Researcher: The target is a restriction endonuclease type IV Mrr domain-containing protein from Peronosporaceae.

Target sequence: MDDCADLAALLPPRQGSMRTPSSQKRVSTNREKGLAFEEQVVTLMQSLNCELRATQQSQDGGIDHQGSWTLPDLEVEVVTQCKNESKPVGVHYVREFHGVLSFFPPTTVGLFASASGYSLYAQRFFLRMSHPAILCSVDTESGRLTSVLLNDHAQTLLPKLTVGSLFMNQEHALVLTYGDKILG

Starting nanobody: EVQLVESGGGLVQPGGSLRLSCAASGFTFSTYVMAWFRQAPGKEREGVSGIHVVIGYGYYADSVKGRFTISSDNAKNTVYLQMNSLRPEDTAVYYCARVLGIYNMDRLEKKVKYWGKGTLVTVSS

Here is the predicted structure of the unmutated complex.
């Protein structure tokens, strides 16, 4: 009965129980995909020694997580926003994030995480932002970082943080280093 | 060897002012957060103010906001606490500290890497 999206759209809404050896895959809602991605970002950042907690039901004006990033010689507060969309994040999302960051001290780093990267205009605006911020991209299937960009303000707060790569499992993986230590 | 040396304490009347100094040595001042704590007799040590010395942003406990100002002179590796409109309840030993970071004023003591030896401030008629 649930063989394709077009046929599923023509059926009455009813699909509930999914532990039977049913052959159908349930299509996640946009809300479910968004929440799953937010949790992926928490898990990823925990592996980098950044402990994040979700904000209560997204009622805090565009902040998905808040927490602290503990590194060998410093600790910074981090606030996040995540977008799991099929298209690259546009400049309006980054501009909105900049507006939200204005309510935080200049010692708080904003982290924007995208499942699909960023438009060129979003990246250009980001580099000119007056608040410390990081743009990253996360592959939703592996949960790995695929890109990281720090603006000058974020680099000032995280002076030993750099982006590198490792060759492992016959592929290159993006890694973050802090001084001479690989994070994760 | 890391050293933090406080100075500028003393006896002052209510409503008066003092400026505390903390001279730091043995580490790169420009990459750390510095803070002032105080401990009154019979009370727990509490955070007073902190500063990110690179960007110059200061944090304050609610009890001292508007009266105390933290600043730094990175060329001298020195942090200052300007204390104005002093009250008898400001009487305490004041400690300079190097901290890992200022997330907020809560739990700041748990983030201290190095303590100074303290300087006494007495606010009394």
């Amino acid at each position: 009965m649930d063989d394709c999206a077009d046929l599923a759209a023509l059926l009455p809404p009813r699909q509930g129980s999914m532990r039977t050896p049913s052959s159908q895959k349930r299509v996640s809602t946009n809300r479910e995909k968004g929440l799953a991605f937010e949790e992926q970002v928490v898990t990823l950042m925990q592996s980098l020694n950044c402990e994040l907690r979700a904000t209560q039901q997204s009622q805090d004006g565009g902040i998905d997580h808040q927490g602290s990033w503990t590194l060998p010689d410093l600790e910074v507060e981090v606030v996040t926003q995540c977008k799991n969309e099929s298209k690259p994040v546009g400049v309006h999302y980054v501009r909105e994030f900049h507006g939200v960051l204005s309510f935080f001290p200049p010692t708080t780093v904003g982290l924007f995480a995208s499942a699909s990267g960023y438009s060129l205009y979003a990246q250009r605006f980001f580099l000119r932002m007056s608040h410390p911020a990081i743009l990253c991209s996360v592959d939703t299937e592996s949960g790995r970082l695929t890109s990281v960009l720090l603006n000058d303000h974020a680099q000032t707060l995280l002076p030993k943080l750099t982006v590198g790569s490792l060759f492992m499992n016959q592929e290159h993986a993006l890694v973050l280093t802090y001084g001479d230590k690989i994070l994760g | 060897e890391v050293q933090l040396v406080e100075s500028g304490g003393g006896l002052v009347q209510p409503g008066g002012s003092l400026r505390l100094s903390c001279a730091a040595s043995g580490f790169t001042f420009s990459t750390y957060v510095m803070a002032w704590f105080r401990q009154a007799p019979g009370k727990e040590r509490e955070g007073v103010s902190g500063i990110h010395v690179v960007i110059g942003y200061g944090y304050y406990a609610d009890s001292v906001k508007g009266r105390f100002t933290i600043s730094s002179d990175n060329a001298k590796n020195t942090v200052y606490l300007q204390m104005n409109s002093l009250r008898p309840e400001d009487t305490a030993v004041y400690y300079c500290a190097r901290v890992l970071g200022i997330y907020n004023m809560d739990r700041l003591e748990k983030k201290v890497k190095y303590w100074g030896k303290g300087t006494l401030v007495t606010v009394s008629s």

Modeller: Every structure and binding outcome here comes from computation, not from measurement.

Researcher: What happens with Y103P in the binder's CDR3 loop, where tyrosine rests against target S68 and E77?

Modeller: The modelled interaction gets weaker, so the starting design remains the reference. The mutant has no reliable placement on the target. Proline removes the aromatic ring and restricts the backbone, and either could matter.

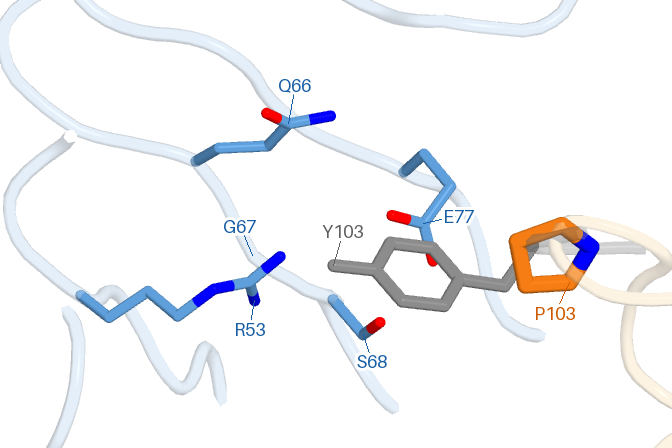
Y103P near target S68 and E77, with the old side chain gray, the new one orange and target residues blue. Dashes in these pictures mark polar contacts in a single prediction; the description keeps to bonds found in a majority of the models.

Researcher: In CDR2, I55 touches target P106, T107 and L157. How does I55L fare?

Modeller: It is predicted to weaken binding, and isoleucine stays. No dependable pose emerges. Leucine is similarly hydrophobic but branches farther from the backbone, so shape may matter here.

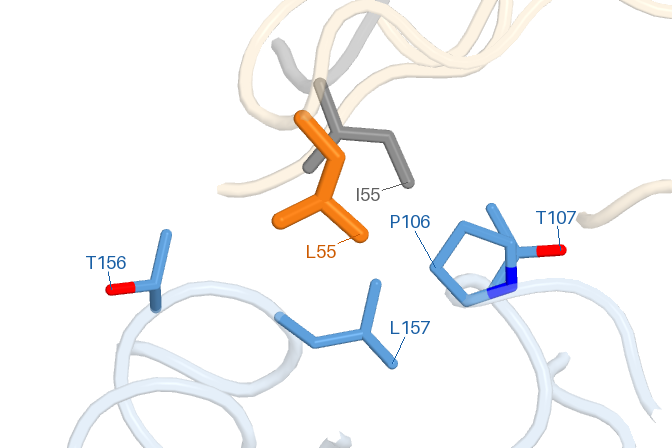
I55L beside target P106, T107, T156 and L157.

Researcher: What about V54I with Y103H? The valine grazes target T156, while the tyrosine meets target S68 and E77.

Modeller: Together they weaken the modelled interaction, and neither is kept. The mutant's position is uncertain, and the loss cannot be assigned to either replacement alone.

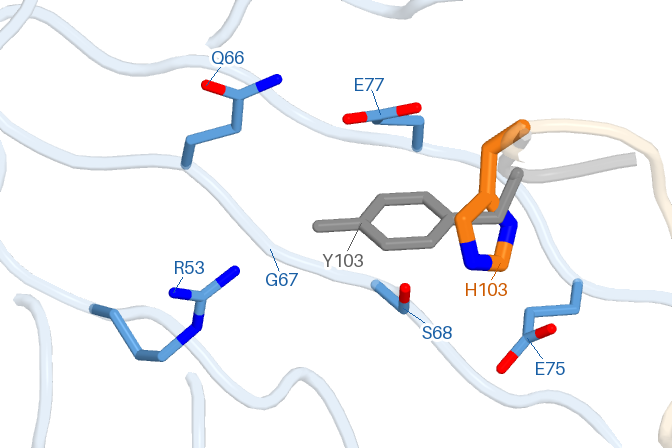
Y103H with target S68, E75 and E77.

Researcher: Suppose Y103F, at that same site, comes with K113D, where the binder's lysine has no consistent target contact.

Modeller: Predicted binding is weaker, so the reference stands. There is no trustworthy pose to explain it. Losing the tyrosine hydroxyl or reversing the charge at 113 could each contribute.

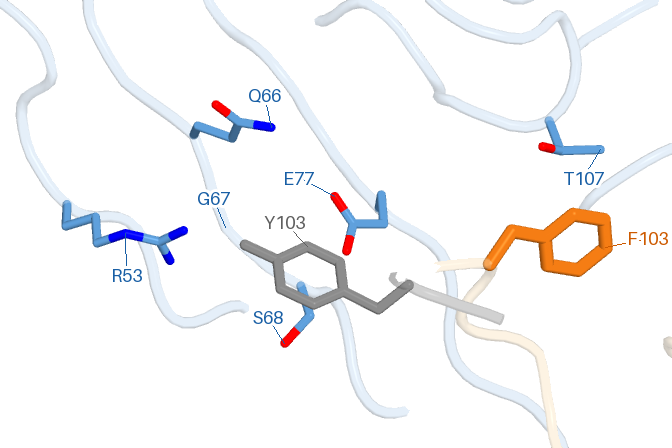
Y103F with target R53, S68 and E77.

Researcher: G101 in CDR3 just brushes target E75. What does G101K do?

Modeller: It weakens the modelled interaction, and glycine is retained. The mutant cannot be placed with confidence. Although lysine could attract glutamate, this spot may need glycine's small size or backbone freedom.

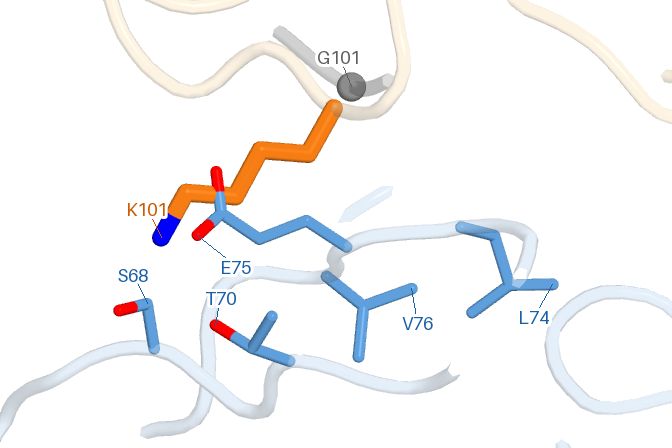
G101K laid onto the earlier design's pose, near target L74, E75 and V76.

Researcher: In CDR1, F29 makes no stable target contact and Y32 only skims target D73. What comes of F29I with Y32R?

Modeller: The modelled interaction gets stronger, and this mutant becomes the reference. I29 still lacks a stable contact. R32 lies against target D73 and forms a salt bridge with it, although the target's positive K160 is close. Binder Y57 also gains contact with target T107, and binder Y103 with target V76. The salt bridge is a tempting explanation, but the replacements arrive together, so neither can take the credit.

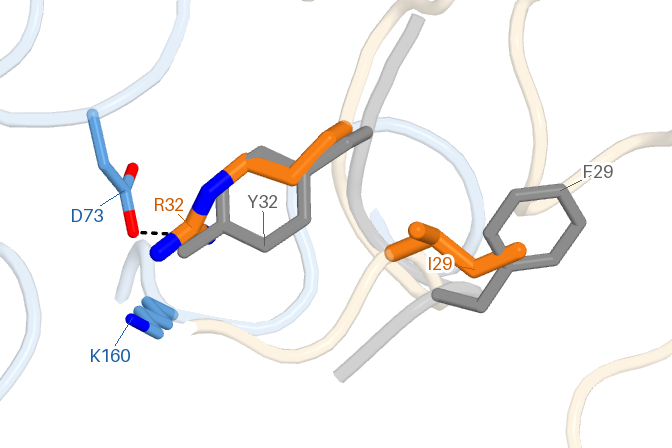
Y32R and F29I with target D73 and K160.

Researcher: Binder V54 now touches target L157, while Y103 hydrogen-bonds to target S68 and E75 and lies along E75, V76 and E77. What about V54R with Y103R?

Modeller: Predicted binding is about the same, and the pair is not adopted. R54 meets target T156 and P159. R103 keeps contact with target E77 but loses the hydrogen bonds and approaches the target's like-charged R53. Gains and losses may offset each other.

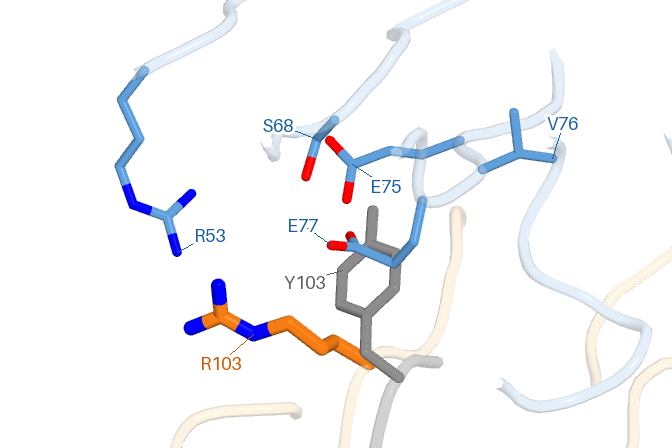
Y103R among target R53, S68, E75, V76 and E77.

Researcher: How does R32M turn out, given the arginine's salt bridge to target D73?

Modeller: The modelled interaction hardly changes, so R32 stays. Methionine only grazes D73, and binder Y103 loses contact with target V76. That an uncharged residue does as well suggests the bridge brings little net benefit, perhaps because target K160 repels the arginine.

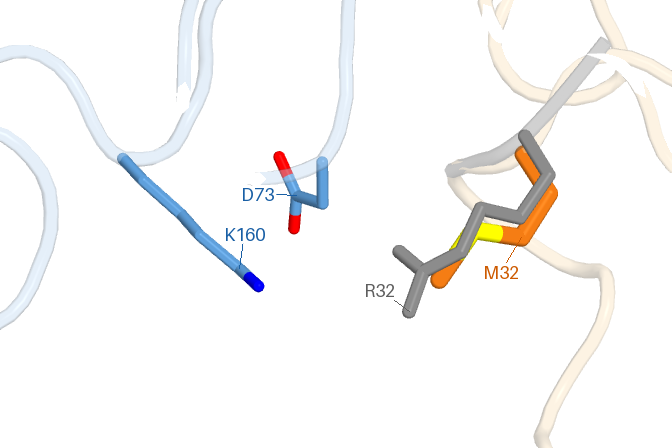
R32M beside target D73 and K160.

Researcher: And R32K, replacing that same bridging arginine?

Modeller: This is predicted to strengthen binding, making it the new reference. Lysine has only glancing contact with target D73, while binder T31 gains contact with target P159. The loop may settle more favorably, though the contacts do not clearly explain lysine's advantage.

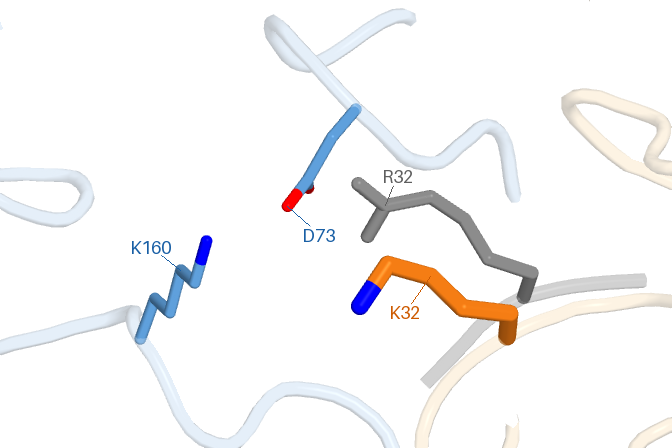
R32K beside target D73 and K160.

Researcher: Binder Y59 hydrogen-bonds to target T107. L100 lies against target D73, L74 and E75, with a backbone-to-backbone hydrogen bond to E75. What follows from Y59R plus L100Y?

Modeller: The modelled interaction gets much weaker, and both are dropped. No convincing pose is found. A bulkier residue at 100 might disturb the backbone pairing, and arginine might suit T107 poorly, but their effects cannot be separated.

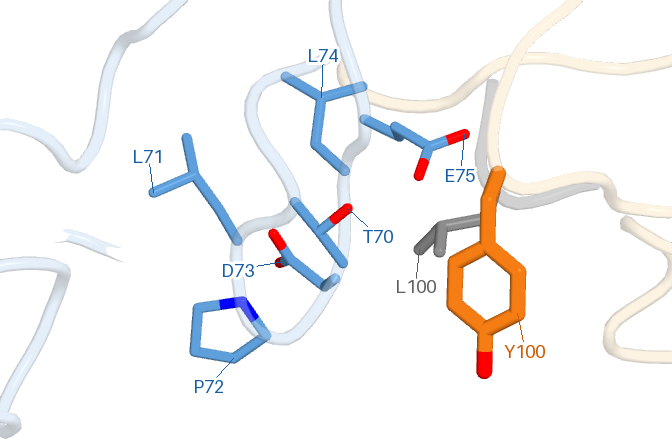
L100Y laid onto the earlier design's pose, near target D73, L74 and E75.

Researcher: H52 in CDR2 sits against target T107. What is the effect of H52Q?

Modeller: It is predicted to weaken binding sharply, leaving the reference as it is. The mutant's contacts are unresolved, but a flexible polar side chain may be a poor substitute for a flat ring.

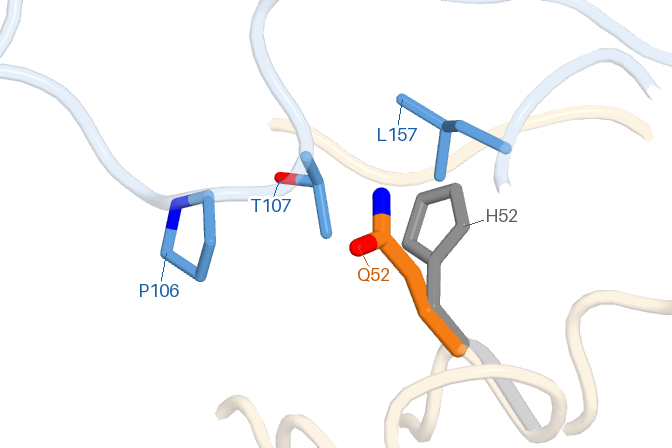
H52Q laid onto the earlier design's pose, near target P106, T107 and L157.

Researcher: What about H52F, for that same histidine against target T107?

Modeller: Predicted binding gets stronger, and F52 joins the reference. Phenylalanine keeps the T107 contact and reaches target L74, while binder Y59 now nestles against T107 too. A larger, nonpolar ring probably suits the leucine and the threonine's methyl group, which also fits glutamine's poor showing.

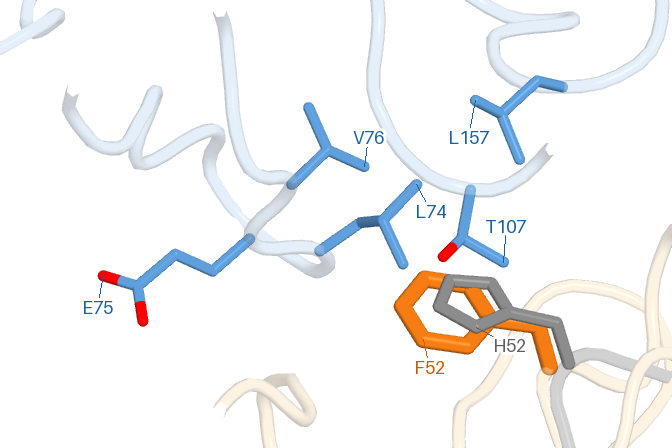
H52F among target L74, V76, T107 and L157.

Researcher: How does V54I do on its own, with the valine touching target L157?

Modeller: It leaves the modelled interaction essentially unchanged, so valine stays. Isoleucine touches target P159 instead, and binder K32 is no longer close to target K160. This looks like an even trade between hydrophobic contacts.

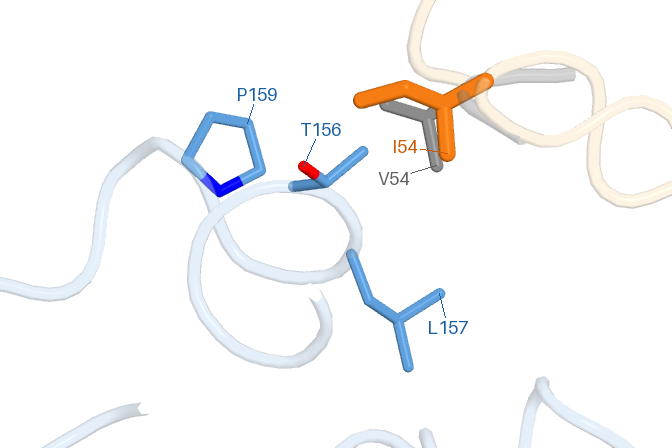
V54I near target T156, L157 and P159.

Researcher: K111 in CDR3 forms a salt bridge with target E75. What happens with K111N?

Modeller: Binding is predicted to be far weaker, and lysine is kept. Asparagine hydrogen-bonds to E75, but the charge pairing is gone, and binder L100 loses its packing against E75. A long, positive side chain seems important, perhaps also for holding that glutamate against the leucine.

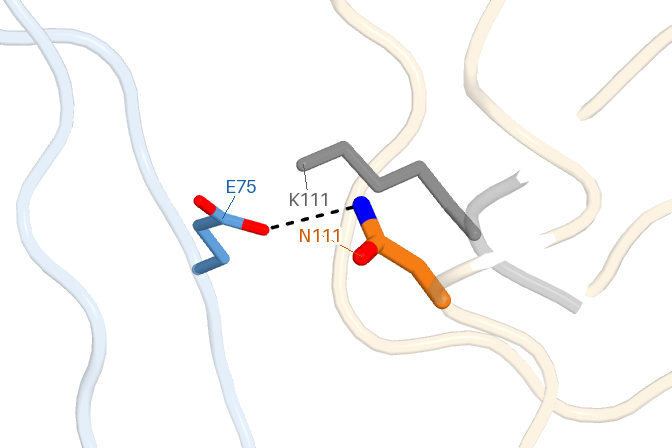
K111N with target E75.

Researcher: Consider F52H with Y103F. F52 touches target L74 and T107, while Y103 lies against target S68, E75 and E77 and hydrogen-bonds to E75.

Modeller: The pair weakens the modelled interaction and is not carried forward. H52 keeps target T107 but loses L74. F103 retains its packing and adds target V76, but lacks the hydrogen bond, and binder K32 is no longer near target K160. The earlier H52F result suggests that reverting to histidine costs something, while the hydroxyl's share remains unknown.

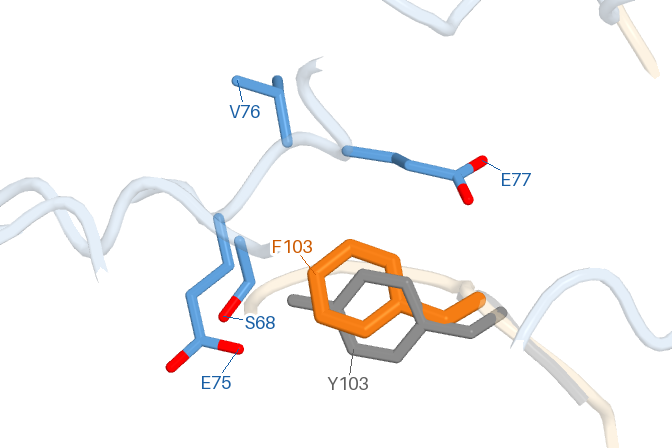
Y103F with target S68, E75, V76 and E77.

Researcher: Binder Y59 rests on target P105 and T107 and hydrogen-bonds to T107. What does Y59W do?

Modeller: The modelled interaction gets far weaker, so tyrosine stays. Tryptophan makes no lasting target contact, although binder F52 gains one with target V76. The larger ring probably fits poorly and cannot reproduce the hydrogen bond.

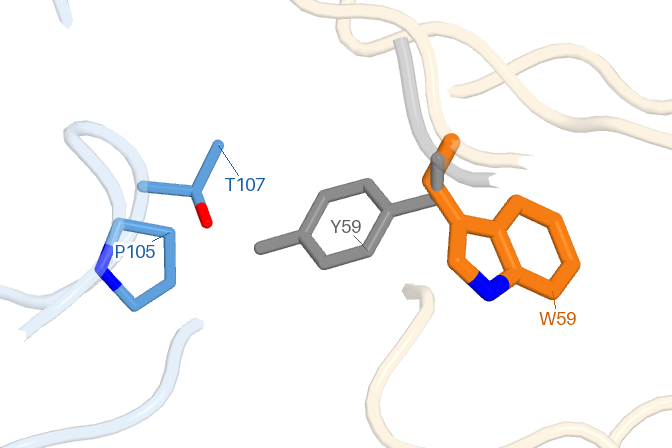
Y59W beside target P105 and T107.

Researcher: And Y59W together with F52L, where the tyrosine meets target P105 and T107 and the phenylalanine meets target L74 and T107?

Modeller: This is predicted to weaken binding greatly, and the reference holds. The mutant has no reliable pose. Since Y59W alone is already very costly, this says little about leucine at 52.

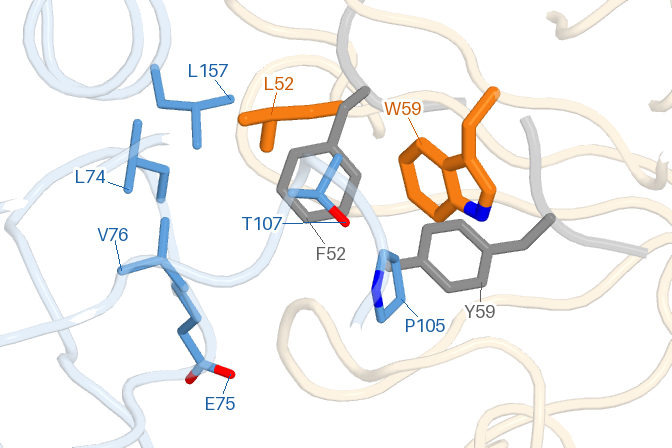
F52L and Y59W with target L74, V76, P105 and T107.

Researcher: Which design is best overall?

Modeller: The one carrying F29I, Y32K and H52F. Its modelled interaction is much stronger than the starting nanobody's, and its interface is predicted with moderate confidence.

Final sequence: EVQLVESGGGLVQPGGSLRLSCAASGFTISTKVMAWFRQAPGKEREGVSGIFVVIGYGYYADSVKGRFTISSDNAKNTVYLQMNSLRPEDTAVYYCARVLGIYNMDRLEKKVKYWGKGTLVTVSS

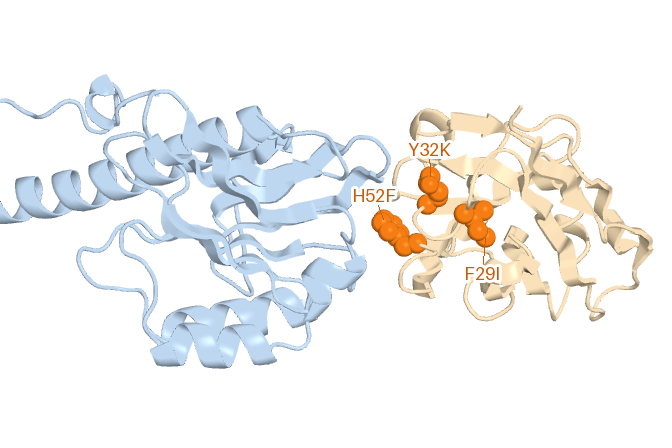
The final complex, with the target pale blue, the binder pale orange and side chains that differ from the start as orange spheres.

Researcher: What does this target want from a binder?

Modeller: The predictions favor a hydrophobic, aromatic CDR2 against the target's P105 to T107 loop and nearby leucines. That means phenylalanine at 52 spanning target L74 and T107, isoleucine at 55 against target P106 and L157, and tyrosine at 59 hydrogen-bonding to T107. Binder Y57 also covers this loop, though no mutant tests it.

Along the target strand around E75, they favor lysine at binder position 111 for its salt bridge. Binder L100 pairs with the E75 backbone, Y103 supplies a ring and a hydrogen bond, and R98 bonds to the backbone of target D73. Lysine does best of the residues seen at binder position 32, despite nearby target K160, while position 54 appears tolerant.

The predictions argue against glutamine at 52, leucine at 55, tryptophan at 59, lysine at 101, proline at 103 and asparagine at 111, as well as Y59R combined with L100Y. Close fit seems to matter enough that even a chemically similar replacement can be costly.